Q: The target is a transcriptional repressor from Sphingobacterium, possibly just one domain of it: MNMEILIASLTSHGHRVTTQRVHIMKHLWQKNIISNIDDLYVELRTKQLVSWATVYSTIKLLCQLGWLQLHGSEAGDKYYSWIKK

The starting nanobody, numbered sequentially, is: DVQLVESGGGLVNPGGSLRLSCAASGRTFSRYPFGWFRQAPGKEREFVVAITPAGLTQDAVSLEGRFTISRDNAKNTVYLQINSLRPEDTAVYYCASDGDDGGPGDDIGDLFGYWGQGTLVTVSS

Modelled complex:
């Protein structure tokens, strides 16, 4: 159910919901804190062919749409948390 | 502020090789993706190659692996090795770094929000 609301949020803002993007979002959904995007990419690619650029862009998209919140600064540690689930 | 300064451009013969450098400052270099783009006269800027903090790379399929990116975290420097140069590689080459909460697009170019001023590579015919 919550994934359907997330997918609807993307489509209502004009974004494509590809099979790759759905898999990335499902993986992110299982985590409370998102702190190392390269580690996430490595985990994801063991399950399905994904590009690291799409992993990065999906996280940025979720921030723009108000699902994820970025914490930290450019000089400090960065991590993301869910605003709504 | 993030600053990116490219160097190493110049005139080269077809079939030759060239290494470009990009000095980065104003952010913790080791934590960010970097990439190289190029813009030929009269064309849109196009993606060449990128590298993640862990050293994972992705290049443009059309460039047939002739372009290799590397990074030296100790020197805060990104490199572009260009091999088998062709006249159509003539362009201004730009170094770029990950934008913070930048654009949401699917294109790799949308990830990058900080840009250098570029360095000109000319391949003679």
């Amino acid at each position: 159910m919550n994934m359907e609301i997330l997918i609807a949020s993307l489509t209502s803002h004009g974004h494509r919901v590809t099979t790759q993007r759905v898999h990335i979002m499902k993986h992110l959904w299982q985590k409370n804190i998102i702190s190392n995007i390269d580690d996430l990419y490595v985990e994801l690619r063991t399950k399905q062919l994904v590009s690291w650029a799409t992993v990065y862009s999906t996280i940025k998209l979720l921030c723009q749409l108000g699902w994820l919140q970025l914490h930290g600064s450019e000089a400090g540690d960065k991590y993301y948390s869910w605003i709504k689930k | 502020d993030v600053q990116l300064v490219e160097s190493g451009g110049g005139l080269v013969n077809p079939g030759g090789s060239l290494r470009l450098s990009c000095a980065a400052s104003g952010r913790t270099f080791s934590r960010y993706p970097f990439g190289w783009f190029r813009q030929a006269p009269g064309k849109e800027r196009e993606f060449v190659v990128a590298i993640t903090p862990a050293g994972l790379t992705q290049d443009a399929v059309s460039l047939e692996g002739r372009f290799t990116i590397s990074r030296d975290n100790a020197k805060n420097t990104v490199y572009l090795q260009i091999n088998s140069l062709r006249p159509e590689d003539t362009a201004v080459y730009y170094c770029a770094s990950d934008g913070d909460d930048g654009g949401p697009g699917d294109d790799i170019g949308d990830l990058f929000g900080y840009w250098g001023q570029g360095t000109l590579v000319t391949v003679s015919s």

A: All structures and effects on binding here are computed from a model of the interface, not measured.

Q: In the first trial, T52K replaces the binder's CDR2 Thr52, which hydrogen-bonds to target Asp38 and rests against target Trp52. Is predicted binding preserved?

A: No, it's reduced, and the starting design remains the reference. No reliable pose emerges. Lysine could in principle pair with Asp38, but is probably too long for this spot.

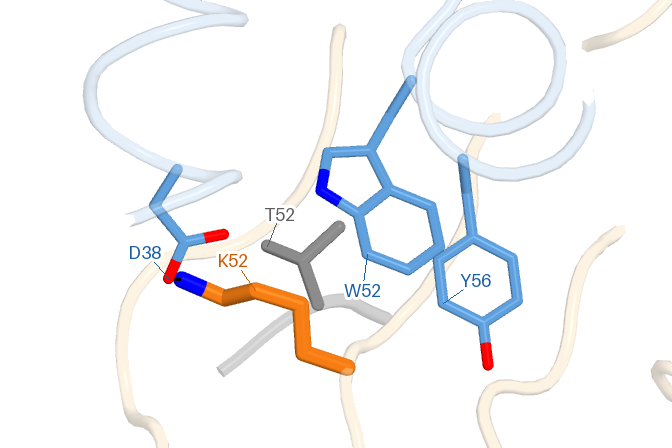
T52K near target Asp38, Trp52 and Tyr56, with the old side chain gray, the new one orange and target residues blue. These views use one predicted model apiece and draw its polar contacts as dashes; the text goes by what most predictions agree on, which may be fewer bonds.

Q: G102P changes a CDR3 glycine that only grazes target Lys60. Is this variant expected to bind worse?

A: No, far better, so it becomes the reference. Pro102 sits against the target's helical Lys60, Leu61 and Gln64, while the binder's Thr28 and Tyr32 gain hydrogen bonds to target Glu74. Proline probably supplies nonpolar surface and stiffens a flexible loop.

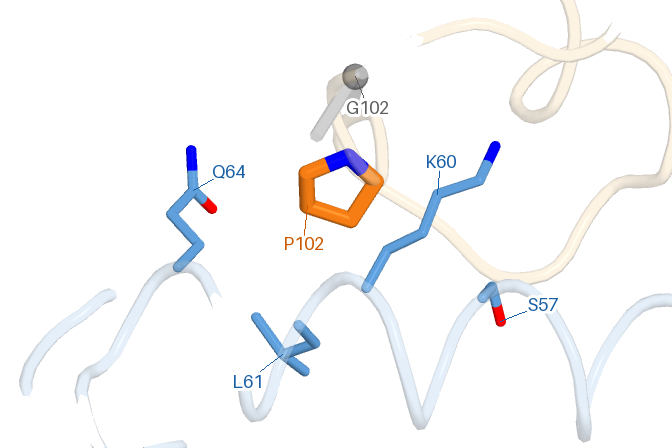
G102P by target Ser57, Lys60, Leu61 and Gln64, with the old binder laid onto the new pose.

Q: The binder's Gly99 makes a backbone hydrogen bond to target Lys60, and its Gly105 brushes target Arg21. How would G99S+G105L change the interaction?

A: It's predicted to weaken it. Ser99 keeps the bond and Leu105 reaches target Ser57 and Leu61, but the binder's Thr28 loses a bond to Glu74. Either mutation might distort the loop.

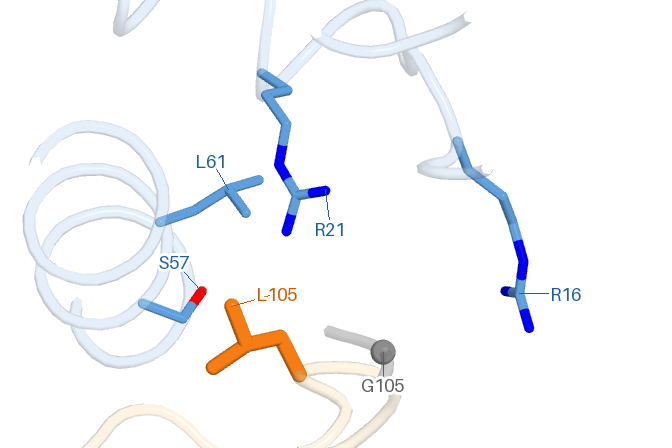
G105L among target Arg16, Arg21, Ser57 and Leu61.

Q: CDR3 Gly103 has no lasting contact with the target. Is binding preserved in G103S?

A: No, the prediction is weaker binding. Serine just grazes target Ser57, and the binder's Thr28 and Tyr32 lose their hydrogen bonds to Glu74. The loop may need glycine's backbone freedom beside the proline.

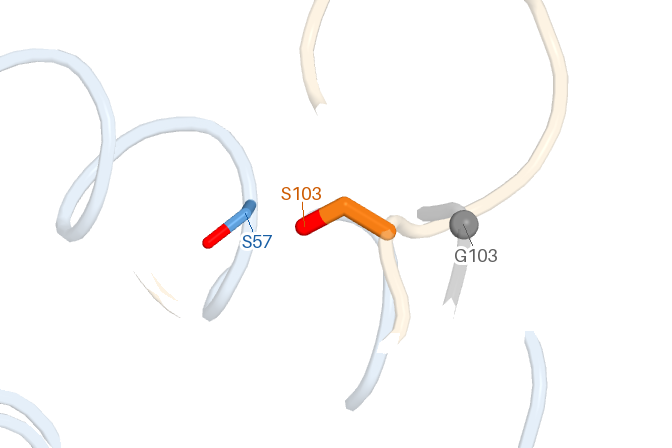
G103S near target Ser57.

Q: CDR3 Leu111 lies against target Trp52, Ala53 and Tyr56, and its backbone bonds to Lys60. Is L111F going to bind worse?

A: Yes, worse in the model. Phenylalanine keeps Trp52 and Tyr56 but loses Ala53 and the Lys60 bond, suggesting that the rigid ring fits this helical surface less well.

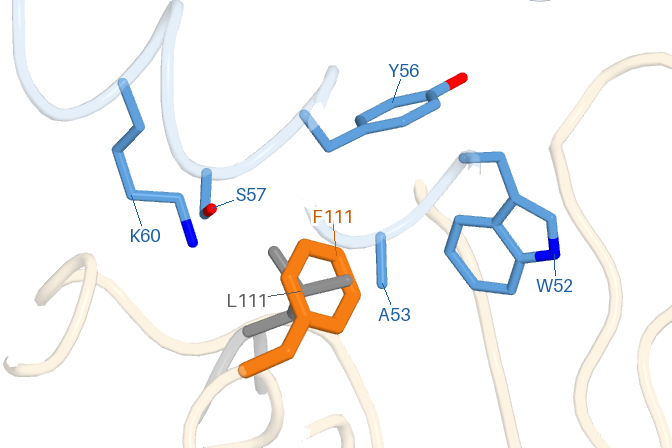
L111F beside target Trp52, Ala53, Tyr56, Ser57 and Lys60.

Q: D100S+L111A changes that same leucine and the binder's Asp100, which lightly touches target Lys60. What would it do to the interaction?

A: It's predicted to weaken it greatly, leaving no dependable pose. Stripping away leucine's hydrophobic surface is a plausible cause, but so is removing a negative charge near Lys60.

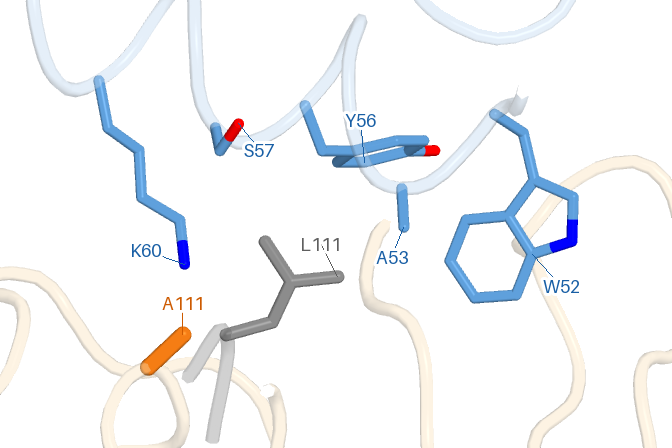
L111A near target Trp52, Tyr56 and Lys60, with the variant laid onto the earlier design's pose.

Q: CDR3 Ile108 contacts target Trp52 and Ala53. Does I108L preserve binding?

A: No, predicted binding drops. Leucine keeps Ala53 but loses Trp52. The two side chains are the same size, so shape probably matters: isoleucine branches closer to the backbone.

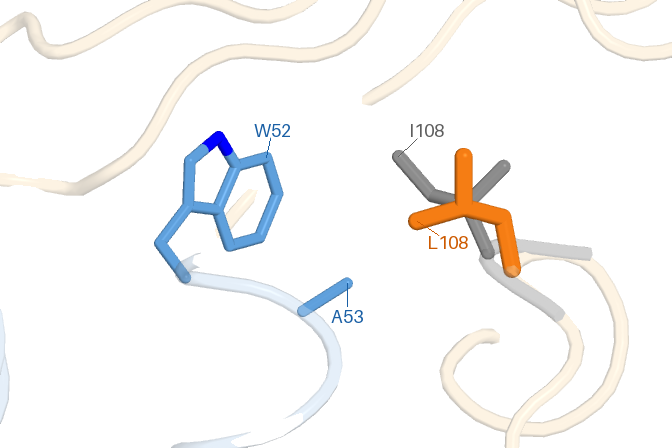
I108L beside target Trp52 and Ala53.

Q: G99Q returns to the binder glycine whose backbone bonds to target Lys60. Will it bind worse?

A: Yes, according to the prediction. That bond survives, glutamine adds no contact, and the binder's Thr28 loses a bond to target Glu74. A long side chain may shift the neighboring loops.

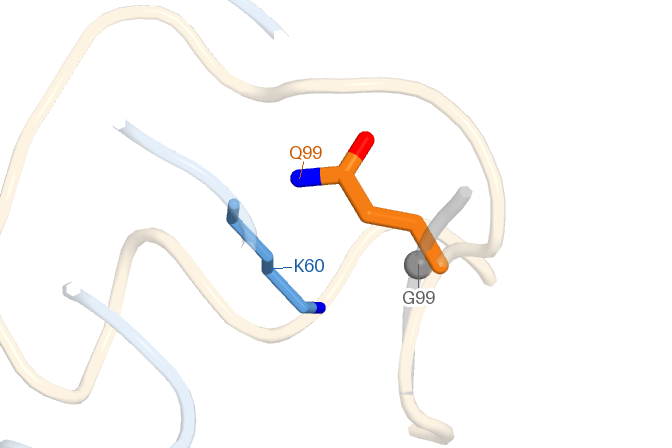
G99Q near target Lys60, with the old binder laid onto the new pose.

Q: The binder's Pro102 rests on target Lys60, Leu61 and Gln64. How would P102M change the interaction?

A: It's expected to weaken it. Methionine contacts Ser57 and Leu61, and its backbone bonds to Gln64, but the Lys60 packing goes, as do the binder's Thr28 bonds to Glu74. Proline's ring seems to offer more than hydrophobicity alone.

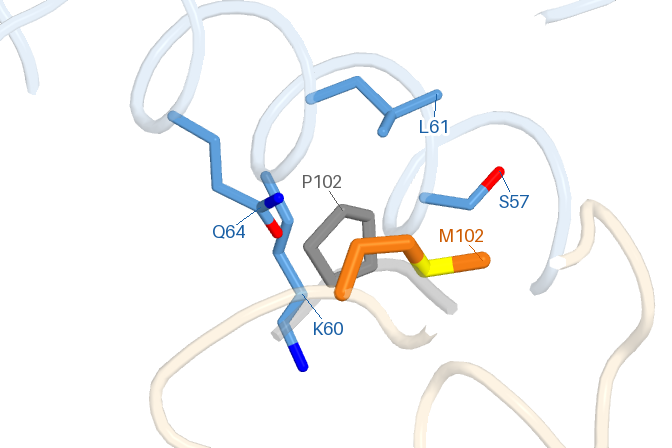
P102M among target Ser57, Lys60, Leu61 and Gln64.

Q: CDR2 Leu56 leans on target Tyr41, and CDR3 Pro104 skims target His15. Is binding preserved in L56F+P104S?

A: Preserved and improved in the prediction, making this the new reference. Phe56 spreads across target Asp38, Tyr41, Val42 and Arg45, while Ser104 only brushes Arg21. The binder's Pro102 also gains a backbone bond to Ser57, and its Asp106 a salt bridge to Arg16. The broader aromatic contact is an appealing explanation, but neither mutation is tried alone.

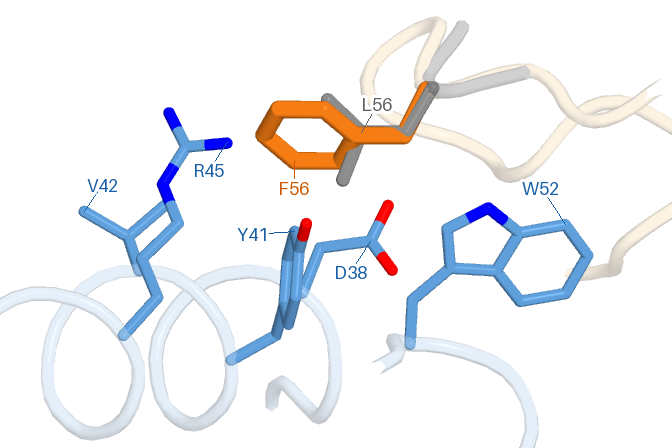
L56F against target Asp38, Tyr41, Val42, Arg45 and Trp52.

Q: The binder's Gly103 still makes no steady contact. Is G103S going to bind worse on this reference?

A: Yes, predicted binding falls again. Serine finds no partner, and neighboring Pro102 loses its hold on target Ser57 and Leu61, which again points to loop shape.

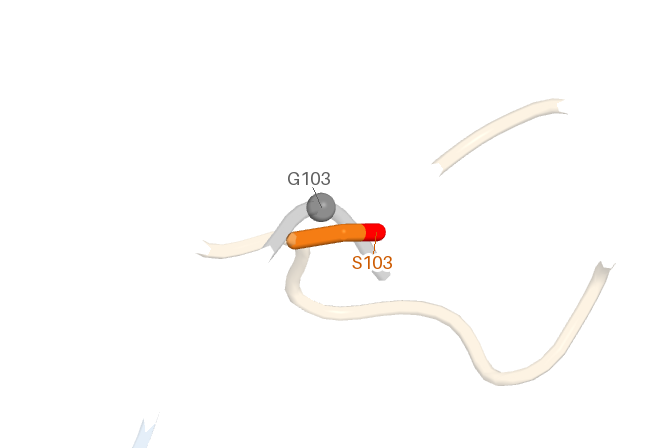
G103S, with no target residue close enough to draw.

Q: CDR2 Gln58 lies against target Trp52. How would Q58E change the interaction?

A: It would weaken it sharply, by the prediction. Glutamate only grazes Trp52 and Ala53. Its shape is nearly the same, so the likely problem is a charge, costly to take out of water, beside a nonpolar surface.

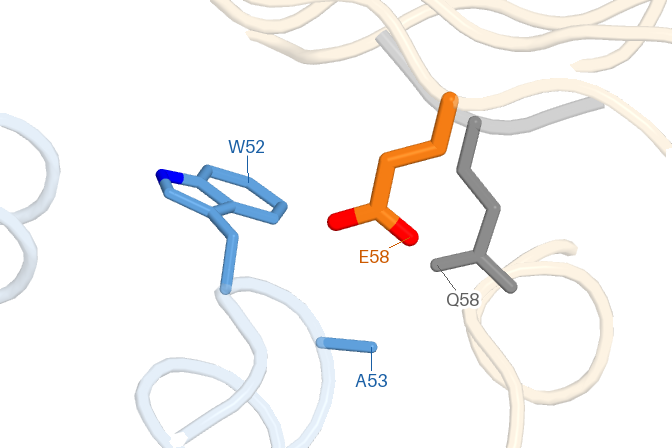
Q58E near target Trp52 and Ala53.

Q: Does I108T, at the binder isoleucine touching target Trp52 and Ala53, preserve binding?

A: Predicted binding is preserved and improved, and this becomes the reference. Threonine keeps both contacts, and the binder's Thr57 gains a backbone bond to Trp52. Unlike leucine, threonine shares isoleucine's early branching, and its smaller size may let CDR2 settle closer.

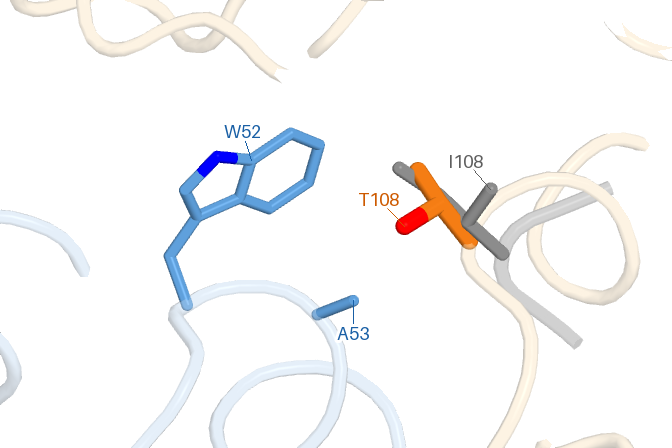
I108T beside target Trp52 and Ala53.

Q: CDR2 Ala54 touches target Asp38 and bonds to it through the backbone, while CDR3 Gly99 bonds to target Lys60. Is A54S+G99S going to bind worse?

A: No, about equally in the model, so the reference stands. Both backbone bonds persist, and Ser54 adds a side-chain bond to Asp38. That bond may merely replace one with water, or the two mutations may offset each other.

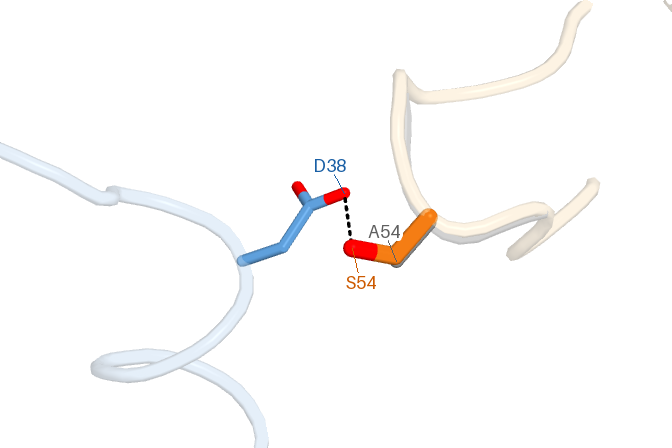
A54S beside target Asp38.

Q: CDR3 Asp101 makes only glancing contact with target Lys60. How would D101L change the interaction?

A: It's predicted to weaken it greatly. Leucine's contact is just as slight, but the binder's Thr57, Pro102 and Gly105 lose backbone bonds to target Trp52, Ser57 and Thr54, respectively. Aspartate may support the loop's shape or complement the positive charge nearby.

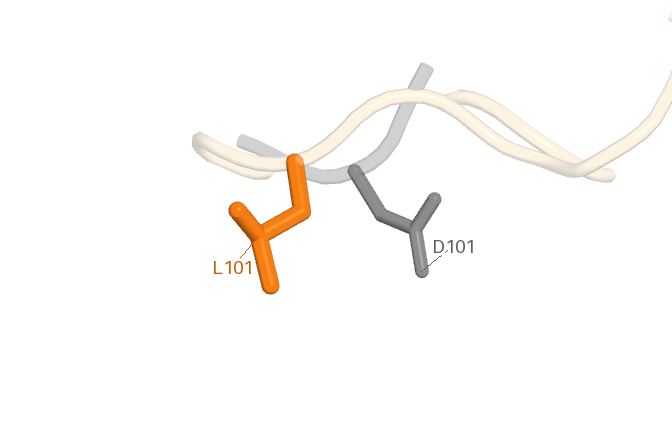
D101L, with no target residue close enough to draw.

Q: The binder's Gln58 rests on target Trp52, and its Gly103 now brushes target Ser57. Is binding preserved in Q58E+G103S?

A: No, it's predicted to be much reduced. Both positions keep those contacts, but the binder's Thr57 and Pro102 lose their backbone bonds to the target. Each mutation was unfavorable alone on earlier references, so both may contribute.

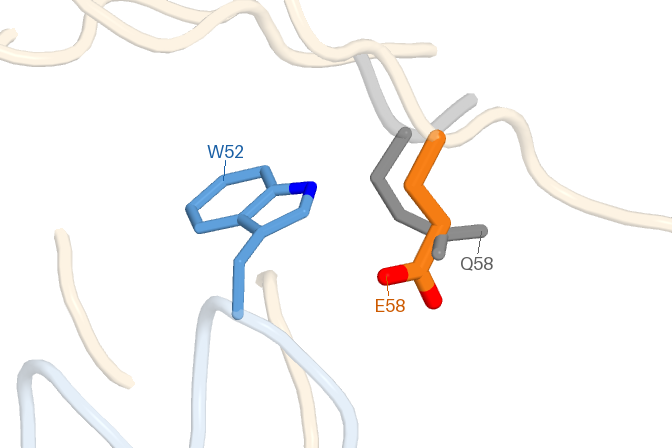
Q58E beside target Trp52.

Q: D101L+G103S changes the binder residues that skim target Lys60 and Ser57. Is it going to bind worse?

A: Yes, far worse in the prediction. Leu101 grazes Lys60 and Ser103 grazes Lys60 and Gln64, while the binder's Pro102 and Gly105 lose their backbone bonds to the target. D101L alone already causes a large drop, so serine's share is unclear.

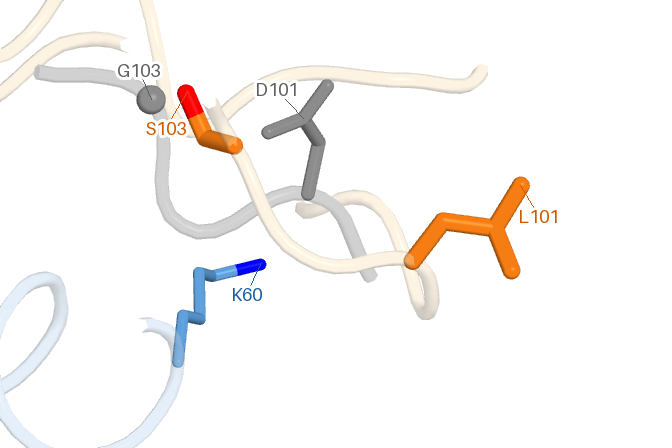
D101L+G103S near target Lys60, with the old binder laid onto the new pose.

Q: Which design comes out best?

A: The one carrying L56F+G102P+P104S+I108T. It's predicted to bind far better than the start, with moderate confidence in the modelled interface. Its sequence is: DVQLVESGGGLVNPGGSLRLSCAASGRTFSRYPFGWFRQAPGKEREFVVAITPAGFTQDAVSLEGRFTISRDNAKNTVYLQINSLRPEDTAVYYCASDGDDPGSGDDTGDLFGYWGQGTLVTVSS

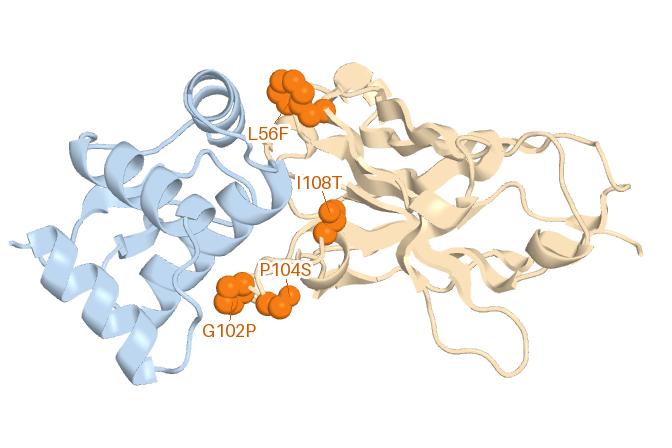
The final complex, with the target pale blue, the binder pale orange and side chains that differ from the start as orange spheres.

Q: What does this target want from a binder?

A: The predictions favor close-fitting, uncharged side chains around target Trp52, Ala53 and Tyr56: the binder's Thr52, Gln58, Leu111 and a small, early-branching Thr108. They favor proline at binder position 102 against target Lys60, Leu61 and Gln64, flanked by Asp101 and Gly103, which seem to shape the loop while hardly touching the target. An aromatic at binder position 56 covers the target's Tyr41 patch, though its benefit is seen only together with P104S.

Polar contacts complete the modelled interface. The binder's Thr52 and Ala54 bond to target Asp38, its Asp98 and Gly99 engage Lys60, and its CDR1 Arg27 and Arg31 pair with Glu74 and Asp77.

The predictions argue against lysine at binder position 52, glutamate at 58, glutamine at 99, leucine at 101 or 108, methionine at 102, serine at 103 and phenylalanine at 111. Extra contacts alone don't ensure better predicted binding, particularly when existing backbone hydrogen bonds are lost.